The starting design is a 117-residue nanobody, modelled against a nucleoside 2-deoxyribosyltransferase from Planctomycetota.

Target: MLHVYLAGAVRGTHGGWRDRIPRIDNVCFLHPGAAIPGPDPERRTELYGPADRLAVKRCDVLLAYCDRIEAGHGTAVEIGMAVALGKEVMIVCPSEETRYVWRFAVGCTPTVYSRLEDAIDVIRYAAGQVSGTARCAAT

Starting nanobody: QVQLVESGGGLVQAGDSLRLSCAASGRTLFLTSEGWFRQAPGKERERVASISLLRGTTDYADSVKGRFTISRDNAKRTLYLQMNTLKPEDTAVYYCAARRGETRTYWGQGTQVTVSS

The predicted pose of the binder on its target:
Amino acid sequence: MLHVYLAGAVRGTHGGWRDRIPRIDNVCFLHPGAAIPGPDPERRTELYGPADRLAVKRCDVLLAYCDRIEAGHGTAVEIGMAVALGKEVMIVCPSEETRYVWRFAVGCTPTVYSRLEDAIDVIRYAAGQVSGTARCAAT
Amino acid sequence: QVQLVESGGGLVQAGDSLRLSCAASGRTLFLTSEGWFRQAPGKERERVASISLLRGTTDYADSVKGRFTISRDNAKRTLYLQMNTLKPEDTAVYYCAARRGETRTYWGQGTQVTVSS
Repeated sequence: MLHVYLAGAVRGTHGGWRDRIPRIDNVCFLHPGAAIPGPDPERRTELYGPADRLAVKRCDVLLAYCDRIEAGHGTAVEIGMAVALGKEVMIVCPSEETRYVWRFAVGCTPTVYSRLEDAIDVIRYAAGQVSGTARCAAT
Repeated sequence: QVQLVESGGGLVQAGDSLRLSCAASGRTLFLTSEGWFRQAPGKERERVASISLLRGTTDYADSVKGRFTISRDNAKRTLYLQMNTLKPEDTAVYYCAARRGETRTYWGQGTQVTVSS
């Protein structure tokens, strides 16, 4: 089972990118705050940081969708953690402007794409090469 | 993070066959394509053959079509180039290459192939 942490916008007009990610056999997608149940997640900020850090530690791959020009500090922190932990870090910058804005993070990994679909194709192929029967610990 | 090691080069006569191998190690799971390049003295490095790991498709330079075959053993993470009907013009240093993402290429150290007439 390949564990893939999804870093990027969660809310607003930029949050819709996650809907473009298909279900993939042998892949468990981990989301920001997925391990913290309950209502009103914004009021539990002191728990979300540690939970997201744990999810980054558990992942094999961090996939970052870097489509924001003026925001994304949480994503940048998660990229930095994943790089420091020796995780496979995949960054998608969908425009030349985002590629420039995110240039420091881009410099930290060889695995950079302009299209989300291309990164997903690589993840699907990689998951087909990995043996495992462990169930996804969703949510 | 990826190391590529070529082997199988040497001195052969025109018309002979030779098989090159390239062993990949390190963080290879997310490589997307592999290939062979060559560089003759005083010339630019040129693509010889490539294979897409995602699609399994192969591509060849016109000068080697029908004579060279690229293949890969996925379990061994080893890329091969079978070179048949070698010509003196095939004399070069042959490099294994692998790609990750859109921009990163990893290279081996090269192996010399010399074809005498």

All three binding loops touch the target. With the nanobody numbered sequentially, CDR1 sets Phe30 against the target's Val61, Glu88, Met90, Val122 and Ala126. In CDR2, Leu53 and Leu54 lean on Tyr125 in a target helix. In CDR3, Glu102 pairs backbone to backbone with the target's strand residue Val112. The nanobody's Arg27 and Arg100 both form salt bridges to the target's Glu88.

Each round mutates the best design so far, called the baseline. Every structure here, and every gain, loss or tie, comes from computation rather than measurement.

What does G101P do in CDR3?

Prediction: It destabilizes the complex. The nanobody's Gly101 only grazes the target strand from Thr111 to Tyr113, yet with proline the model finds no reliable binding pose. The loop may need glycine's small size or backbone freedom here.

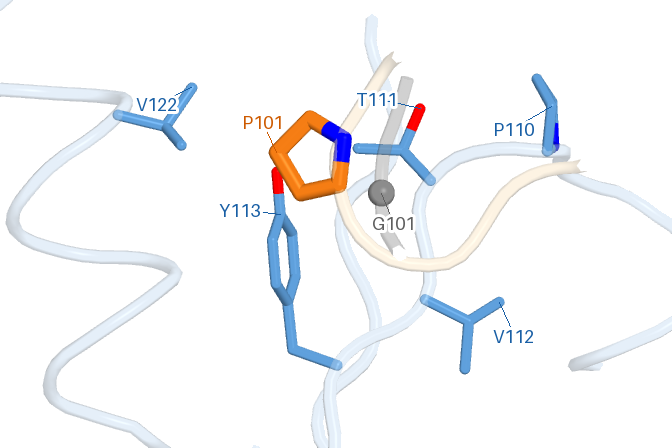
G101P overlaid on the baseline pose near target residues Pro110 to Tyr113, with the old side chain gray, the new one orange and the target's residues blue. Only one of the repeated predictions is pictured each time, with dashes for its possible hydrogen bonds; the discussion ignores those that don't recur across predictions.

How does L54P fare in CDR2?

Prediction: Binding is much stronger, and this becomes the baseline. Leu54 lay against the target's Val122 and Tyr125, whereas proline rests on Asp121 and Val122. The nanobody's framework residue Asn74 gains a hydrogen bond to Tyr125, and its Arg55 forms a salt bridge to the target's Asp118, though it also nears the like-charged Arg115. A more compact residue may let the nanobody settle better against the helix.

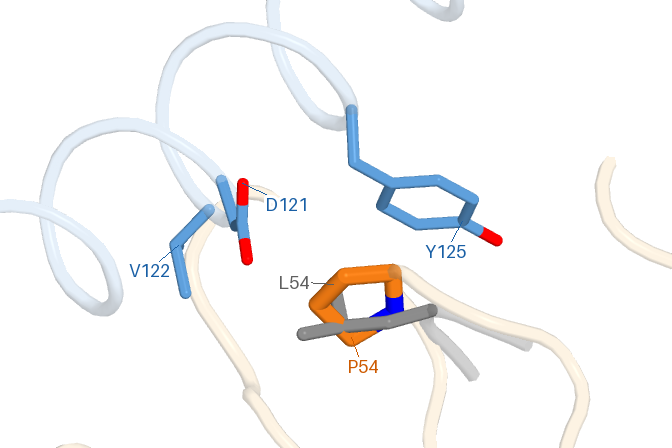
L54P beside the target's Asp121, Val122 and Tyr125.

What happens with T103Y in CDR3?

Prediction: Binding is improved, and Tyr103 is carried forward. Threonine hardly reached the target's Arg99 and Pro110, while tyrosine lies against Arg99 and Val112. An aromatic ring suits both an arginine's flat face and a hydrophobic valine. That seems to outweigh the loss of Arg55's salt bridge and of the nanobody's Arg100 packing on Thr111.

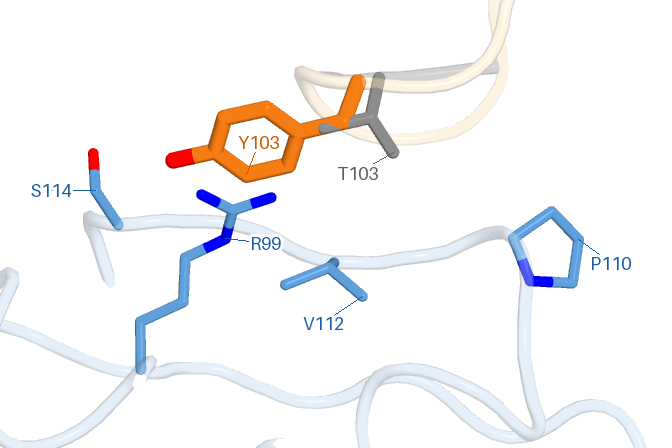
T103Y with the target's Arg99, Pro110, Val112 and Ser114.

What does G101P do on this baseline?

Prediction: It is very harmful. Glycine's light touch on the target's Pro110 to Tyr113 again gives way to an uncertain pose. Proline restricts the backbone and lacks an amide hydrogen, which could disturb the neighboring Glu102 where it pairs with the target strand.

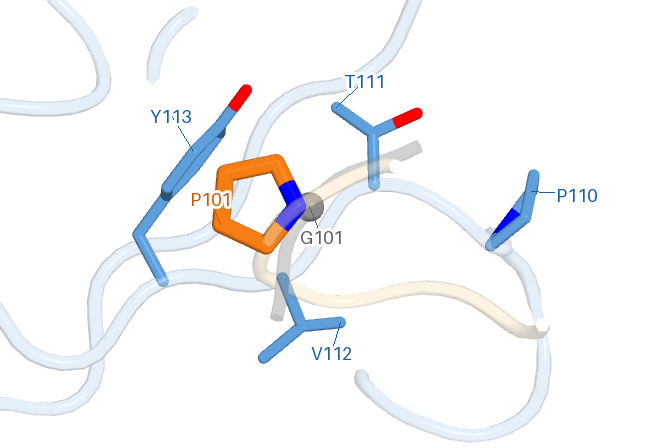
G101P laid onto the baseline pose, alongside the target's Pro110 to Tyr113.

What about R100T+Y106F, both in CDR3?

Prediction: The pair binds more weakly. Thr100 keeps arginine's contact with the target's Pro110 and hydrogen bond to Thr111, but loses the Glu88 salt bridge. Phe106 packs against Pro110, which tyrosine only brushed. In CDR1, Thr32 trades a hydrogen bond to the target's Tyr113 for packing, and Phe30 loses touch with the target's Leu2. This round cannot say which mutation is responsible.

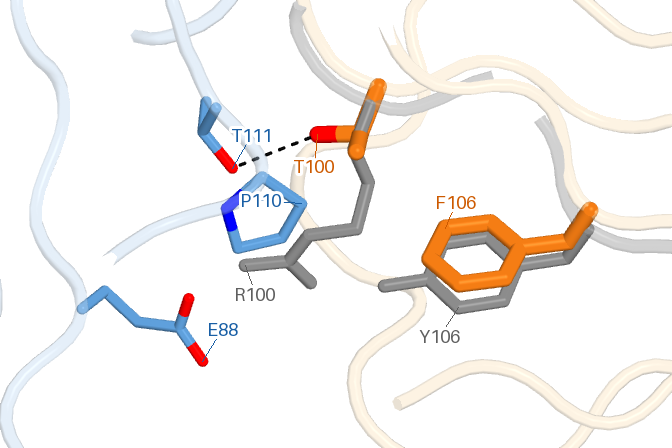
R100T+Y106F near the target's Glu88, Pro110 and Thr111.

How does P54S compare with the baseline?

Prediction: Binding is essentially unchanged, so proline stays. Serine keeps the contact with the target's Asp121 and gives up Val122. Since it does about as well as proline, the earlier gain probably owes more to removing leucine's bulk than to adding a rigid ring.

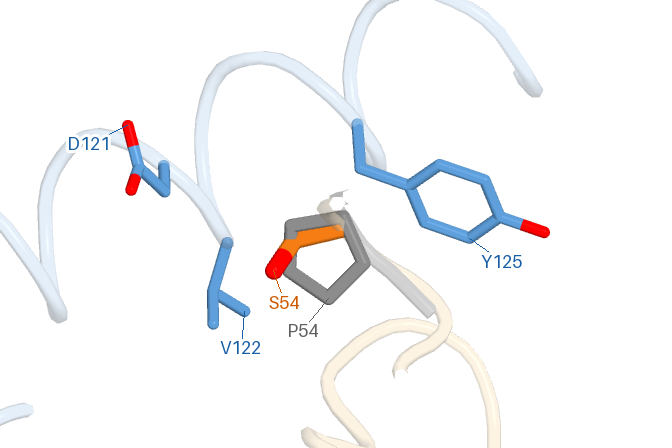
P54S next to the target's Asp121, Val122 and Tyr125.

What comes of P54Y+Y103D?

Prediction: Binding is greatly reduced. Tyr54 keeps proline's contacts and also reaches the target's Tyr125, while the nanobody's Asn74 loses its hydrogen bond to that residue. Asp103 replaces ring packing on the target's Arg99 and Val112 with a salt bridge to Arg99. The nanobody's Thr32 and Arg100 lose hydrogen bonds too. Bulk at 54 and lost packing at 103 are both plausible causes, and the new salt bridge does not rescue the pair.

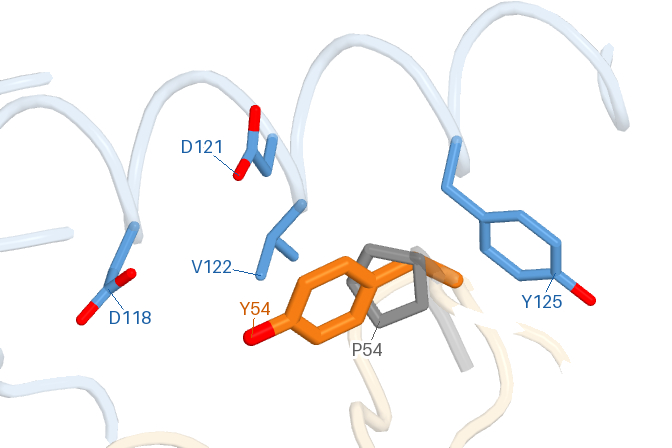
P54Y with the target's Asp118, Asp121, Val122 and Tyr125.

What is the effect of R104K in CDR3?

Prediction: It is harmless but brings no gain, and Arg104 stays. Lysine rests on the target's Pro110 as arginine did, while the nanobody's Arg100 shifts from hydrogen bonding with Thr111 to packing against it. Either long side chain apparently supplies enough hydrocarbon surface for Pro110.

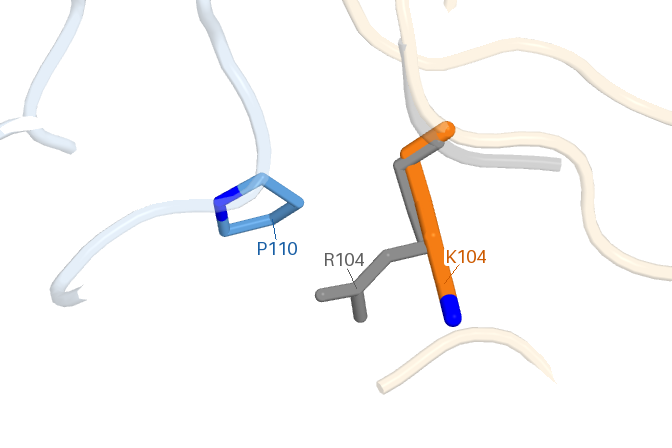
R104K beside the target's Pro110.

How does F30Y fare in CDR1?

Prediction: Binding is weaker. Phe30 occupies a largely hydrophobic patch formed by the target's Leu2, Val61, Glu88, Met90, Val122 and Ala126. Tyrosine loses Leu2 and Val122 and gains no hydrogen bond. Its hydroxyl probably fits poorly among these side chains and shifts the ring.

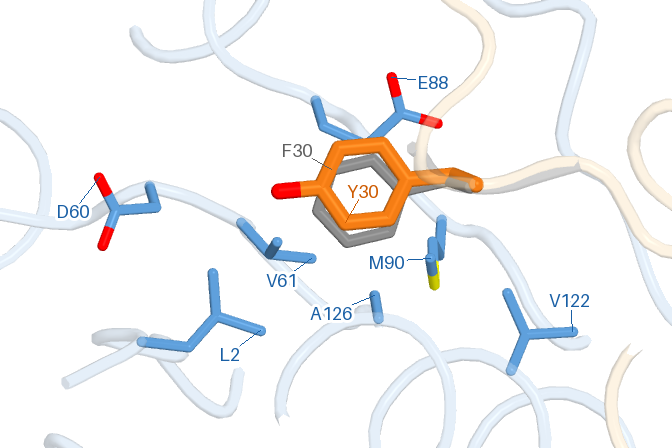
F30Y among the target's Leu2, Asp60, Val61, Glu88, Met90, Val122 and Ala126.

What happens with F30N+G101D?

Prediction: The pair strongly destabilizes the complex, leaving no dependable pose. Asparagine takes the ring out of the hydrophobic patch, and aspartate puts a charge where glycine lay close to the target strand. Either could be costly, and their effects cannot be separated here.

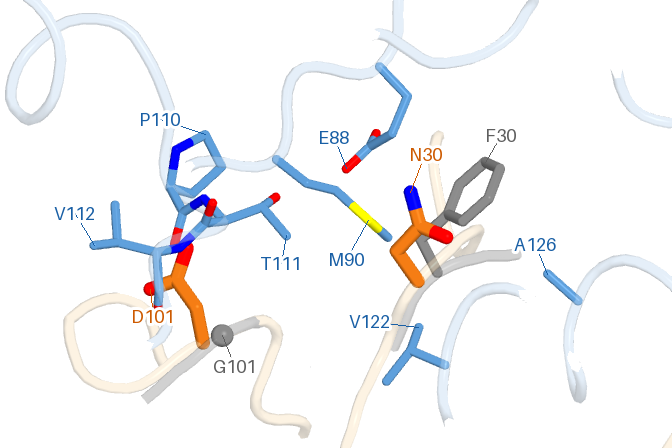
F30N+G101D overlaid on the baseline pose, near the target's Glu88, Met90, Pro110 to Val112, Val122 and Ala126.

And F30N by itself?

Prediction: Binding is far weaker, again without a settled pose. This mutation is therefore enough to cause a large loss, and the cost of Asp101 remains unknown. A short, polar amide presumably cannot cover the target's Val61, Met90 and Val122 as phenylalanine does.

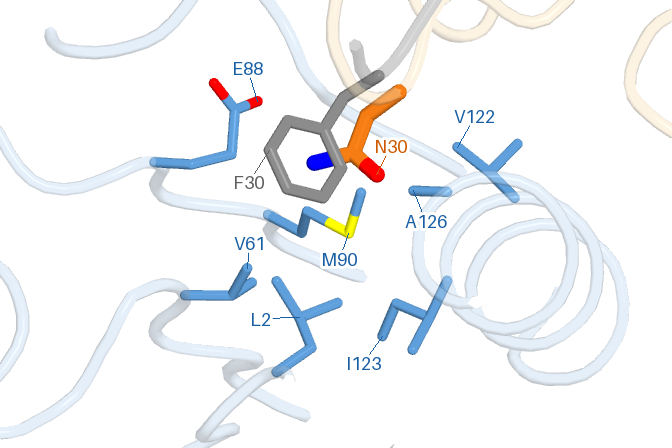
F30N laid onto the baseline pose, among the target's Leu2, Val61, Glu88, Met90, Val122, Ile123 and Ala126.

What does E102M do in CDR3?

Prediction: It is very harmful, and the model cannot place the nanobody with confidence. Besides pairing with the target's Val112, Glu102 packs against Tyr113 and Ser114 and hydrogen bonds to both the backbone and side chain of Ser114. Methionine removes a negative charge near the target's Asp118, but cannot replace a carboxylate's hydrogen bonds, which seem to matter more.

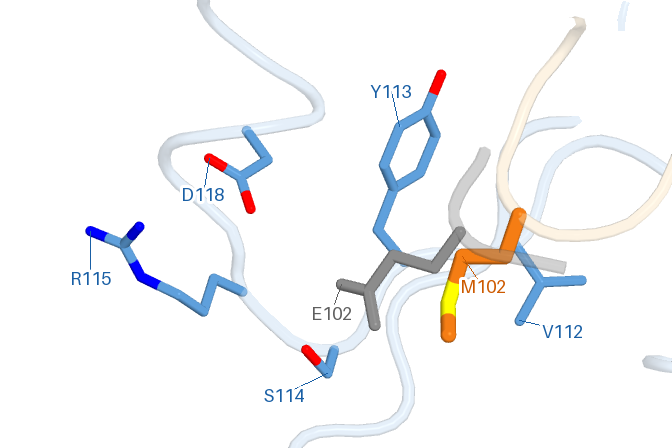
E102M beside the target's Val112 to Arg115 and Asp118.

How about L53I+G101W, in CDR2 and CDR3?

Prediction: Binding is sharply reduced, and no clear pose emerges. Leu53 rested on the target's Tyr125, and isoleucine changes its shape only modestly. Tryptophan in glycine's place against the target strand is the likelier culprit, though neither mutation is tested alone.

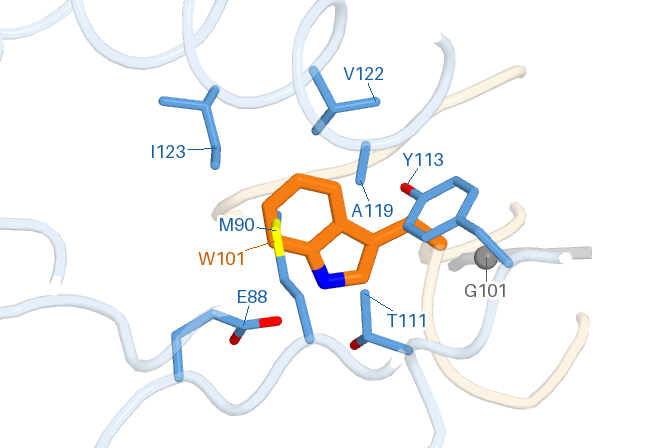
G101W overlaid on the baseline pose, with the target's Glu88, Met90, Thr111, Tyr113, Ala119, Val122 and Ile123.

What follows from T32N+R104T, in CDR1 and CDR3?

Prediction: The pair binds more tightly and becomes the baseline. Asn32 keeps threonine's hydrogen bond to the target's Tyr113 and also packs against it. Thr104 retains arginine's contact with the target's Pro110 and adds a hydrogen bond to its backbone. Short polar side chains seem well matched to these nearby partners, but the gain cannot be assigned to either one.

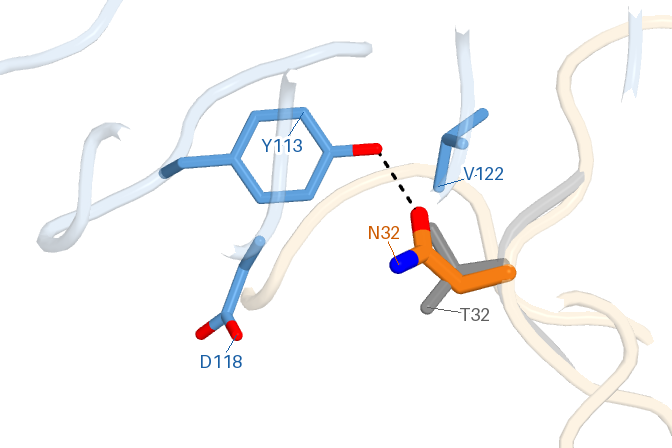
T32N with the target's Tyr113, Asp118 and Val122.

What is the effect of S33A in CDR1?

Prediction: It is harmless, with no clear benefit, so Ser33 stays. Neither serine nor alanine makes a lasting contact with the target, which fits the lack of change.

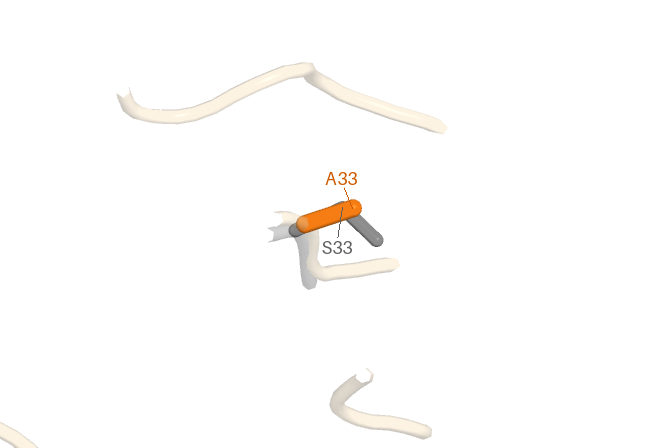
S33A, with no target residue close enough to be drawn.

How does R100A fare?

Prediction: Binding is about the same, and Arg100 is retained. Alanine still touches the target's Pro110 but gives up the Glu88 salt bridge and the packing on Thr111, while the nanobody's Phe30 loses contact with Met90. The bridge appears dispensable, perhaps because Arg27 also pairs with Glu88. Its loss is therefore a doubtful explanation for the earlier R100T+Y106F result.

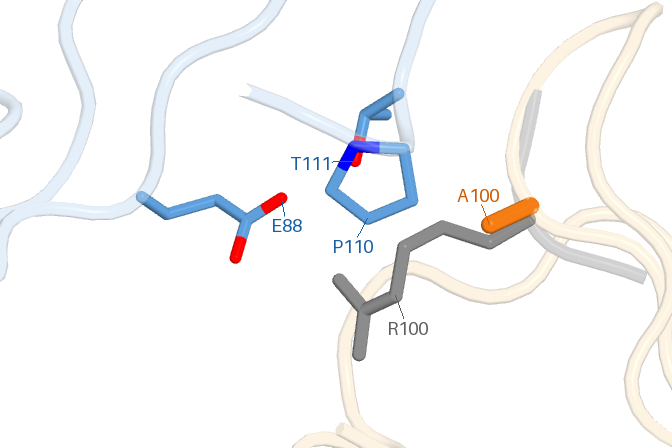
R100A near the target's Glu88, Pro110 and Thr111.

What happens with F30N+Y103K?

Prediction: The complex is greatly destabilized and has no trustworthy pose. The nanobody loses both the ring in the hydrophobic patch and the ring against the target's Arg99 and Val112. Lysine might also repel Arg99, but F30N alone already caused a large loss, so this says little about Lys103.

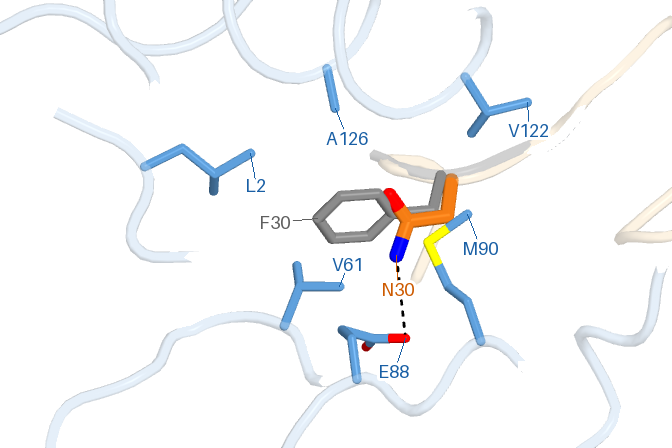
F30N among the target's Leu2, Val61, Glu88, Met90, Val122 and Ala126.

What does E102G do?

Prediction: Binding is reduced. Glycine preserves the backbone pairing with the target's Val112 but loses glutamate's packing and its hydrogen bonds to Ser114. The nanobody's Tyr103 picks up a contact with Tyr113, which does not make up the difference. Both replacements at 102 suggest that the carboxylate is useful, though the contacts do not explain why methionine fares worse than glycine.

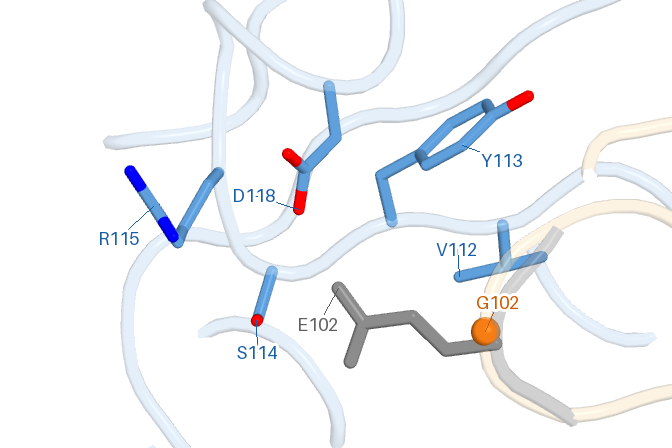
E102G beside the target's Val112 to Arg115 and Asp118.

The best design overall carries T32N+L54P+T103Y+R104T and is predicted to bind much more tightly than the start. Its modelled pose is confident, and it shows the nanobody's Arg55 forming salt bridges to the target's Asp118 and Asp121.

Final nanobody: QVQLVESGGGLVQAGDSLRLSCAASGRTLFLNSEGWFRQAPGKERERVASISLPRGTTDYADSVKGRFTISRDNAKRTLYLQMNTLKPEDTAVYYCAARRGEYTTYWGQGTQVTVSS

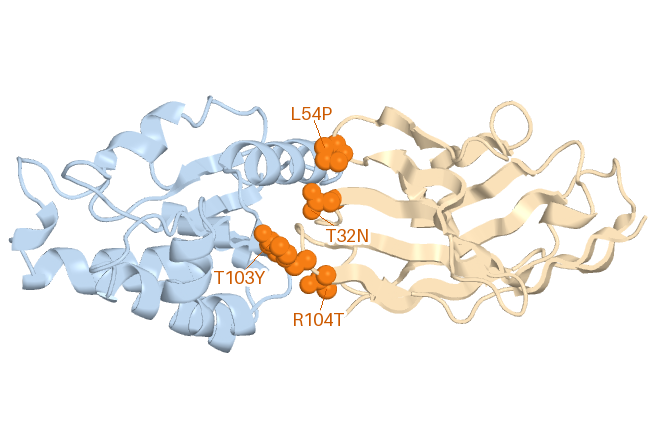
The final complex, with the target pale blue, the nanobody pale orange and the side chains that differ from the start as orange spheres.

The predictions favor a binder that fills the target's hydrophobic patch around Val61, Met90 and Val122 with phenylalanine at position 30, where both polar replacements do worse. Along the target's Val112 strand, they favor glycine at 101, glutamate at 102 to hydrogen bond with Ser114, and tyrosine at 103 to cover Arg99 and Val112.

Against the target helix, position 54 does best with a compact residue such as proline or serine, which seems to leave room for the nanobody's Asn74 to reach Tyr125. Asn32 and Thr104 are favored as a pair, offering hydrogen bonds to the target's Tyr113 and the Pro110 backbone. Positions 33 and 100 tolerate alanine.

The predictions argue against polar groups at 30, proline at 101, removing the carboxylate at 102 and, less certainly, bulk at 54 or 101. On this surface, a close fit and well-placed hydrogen bonds appear to count for more than additional salt bridges.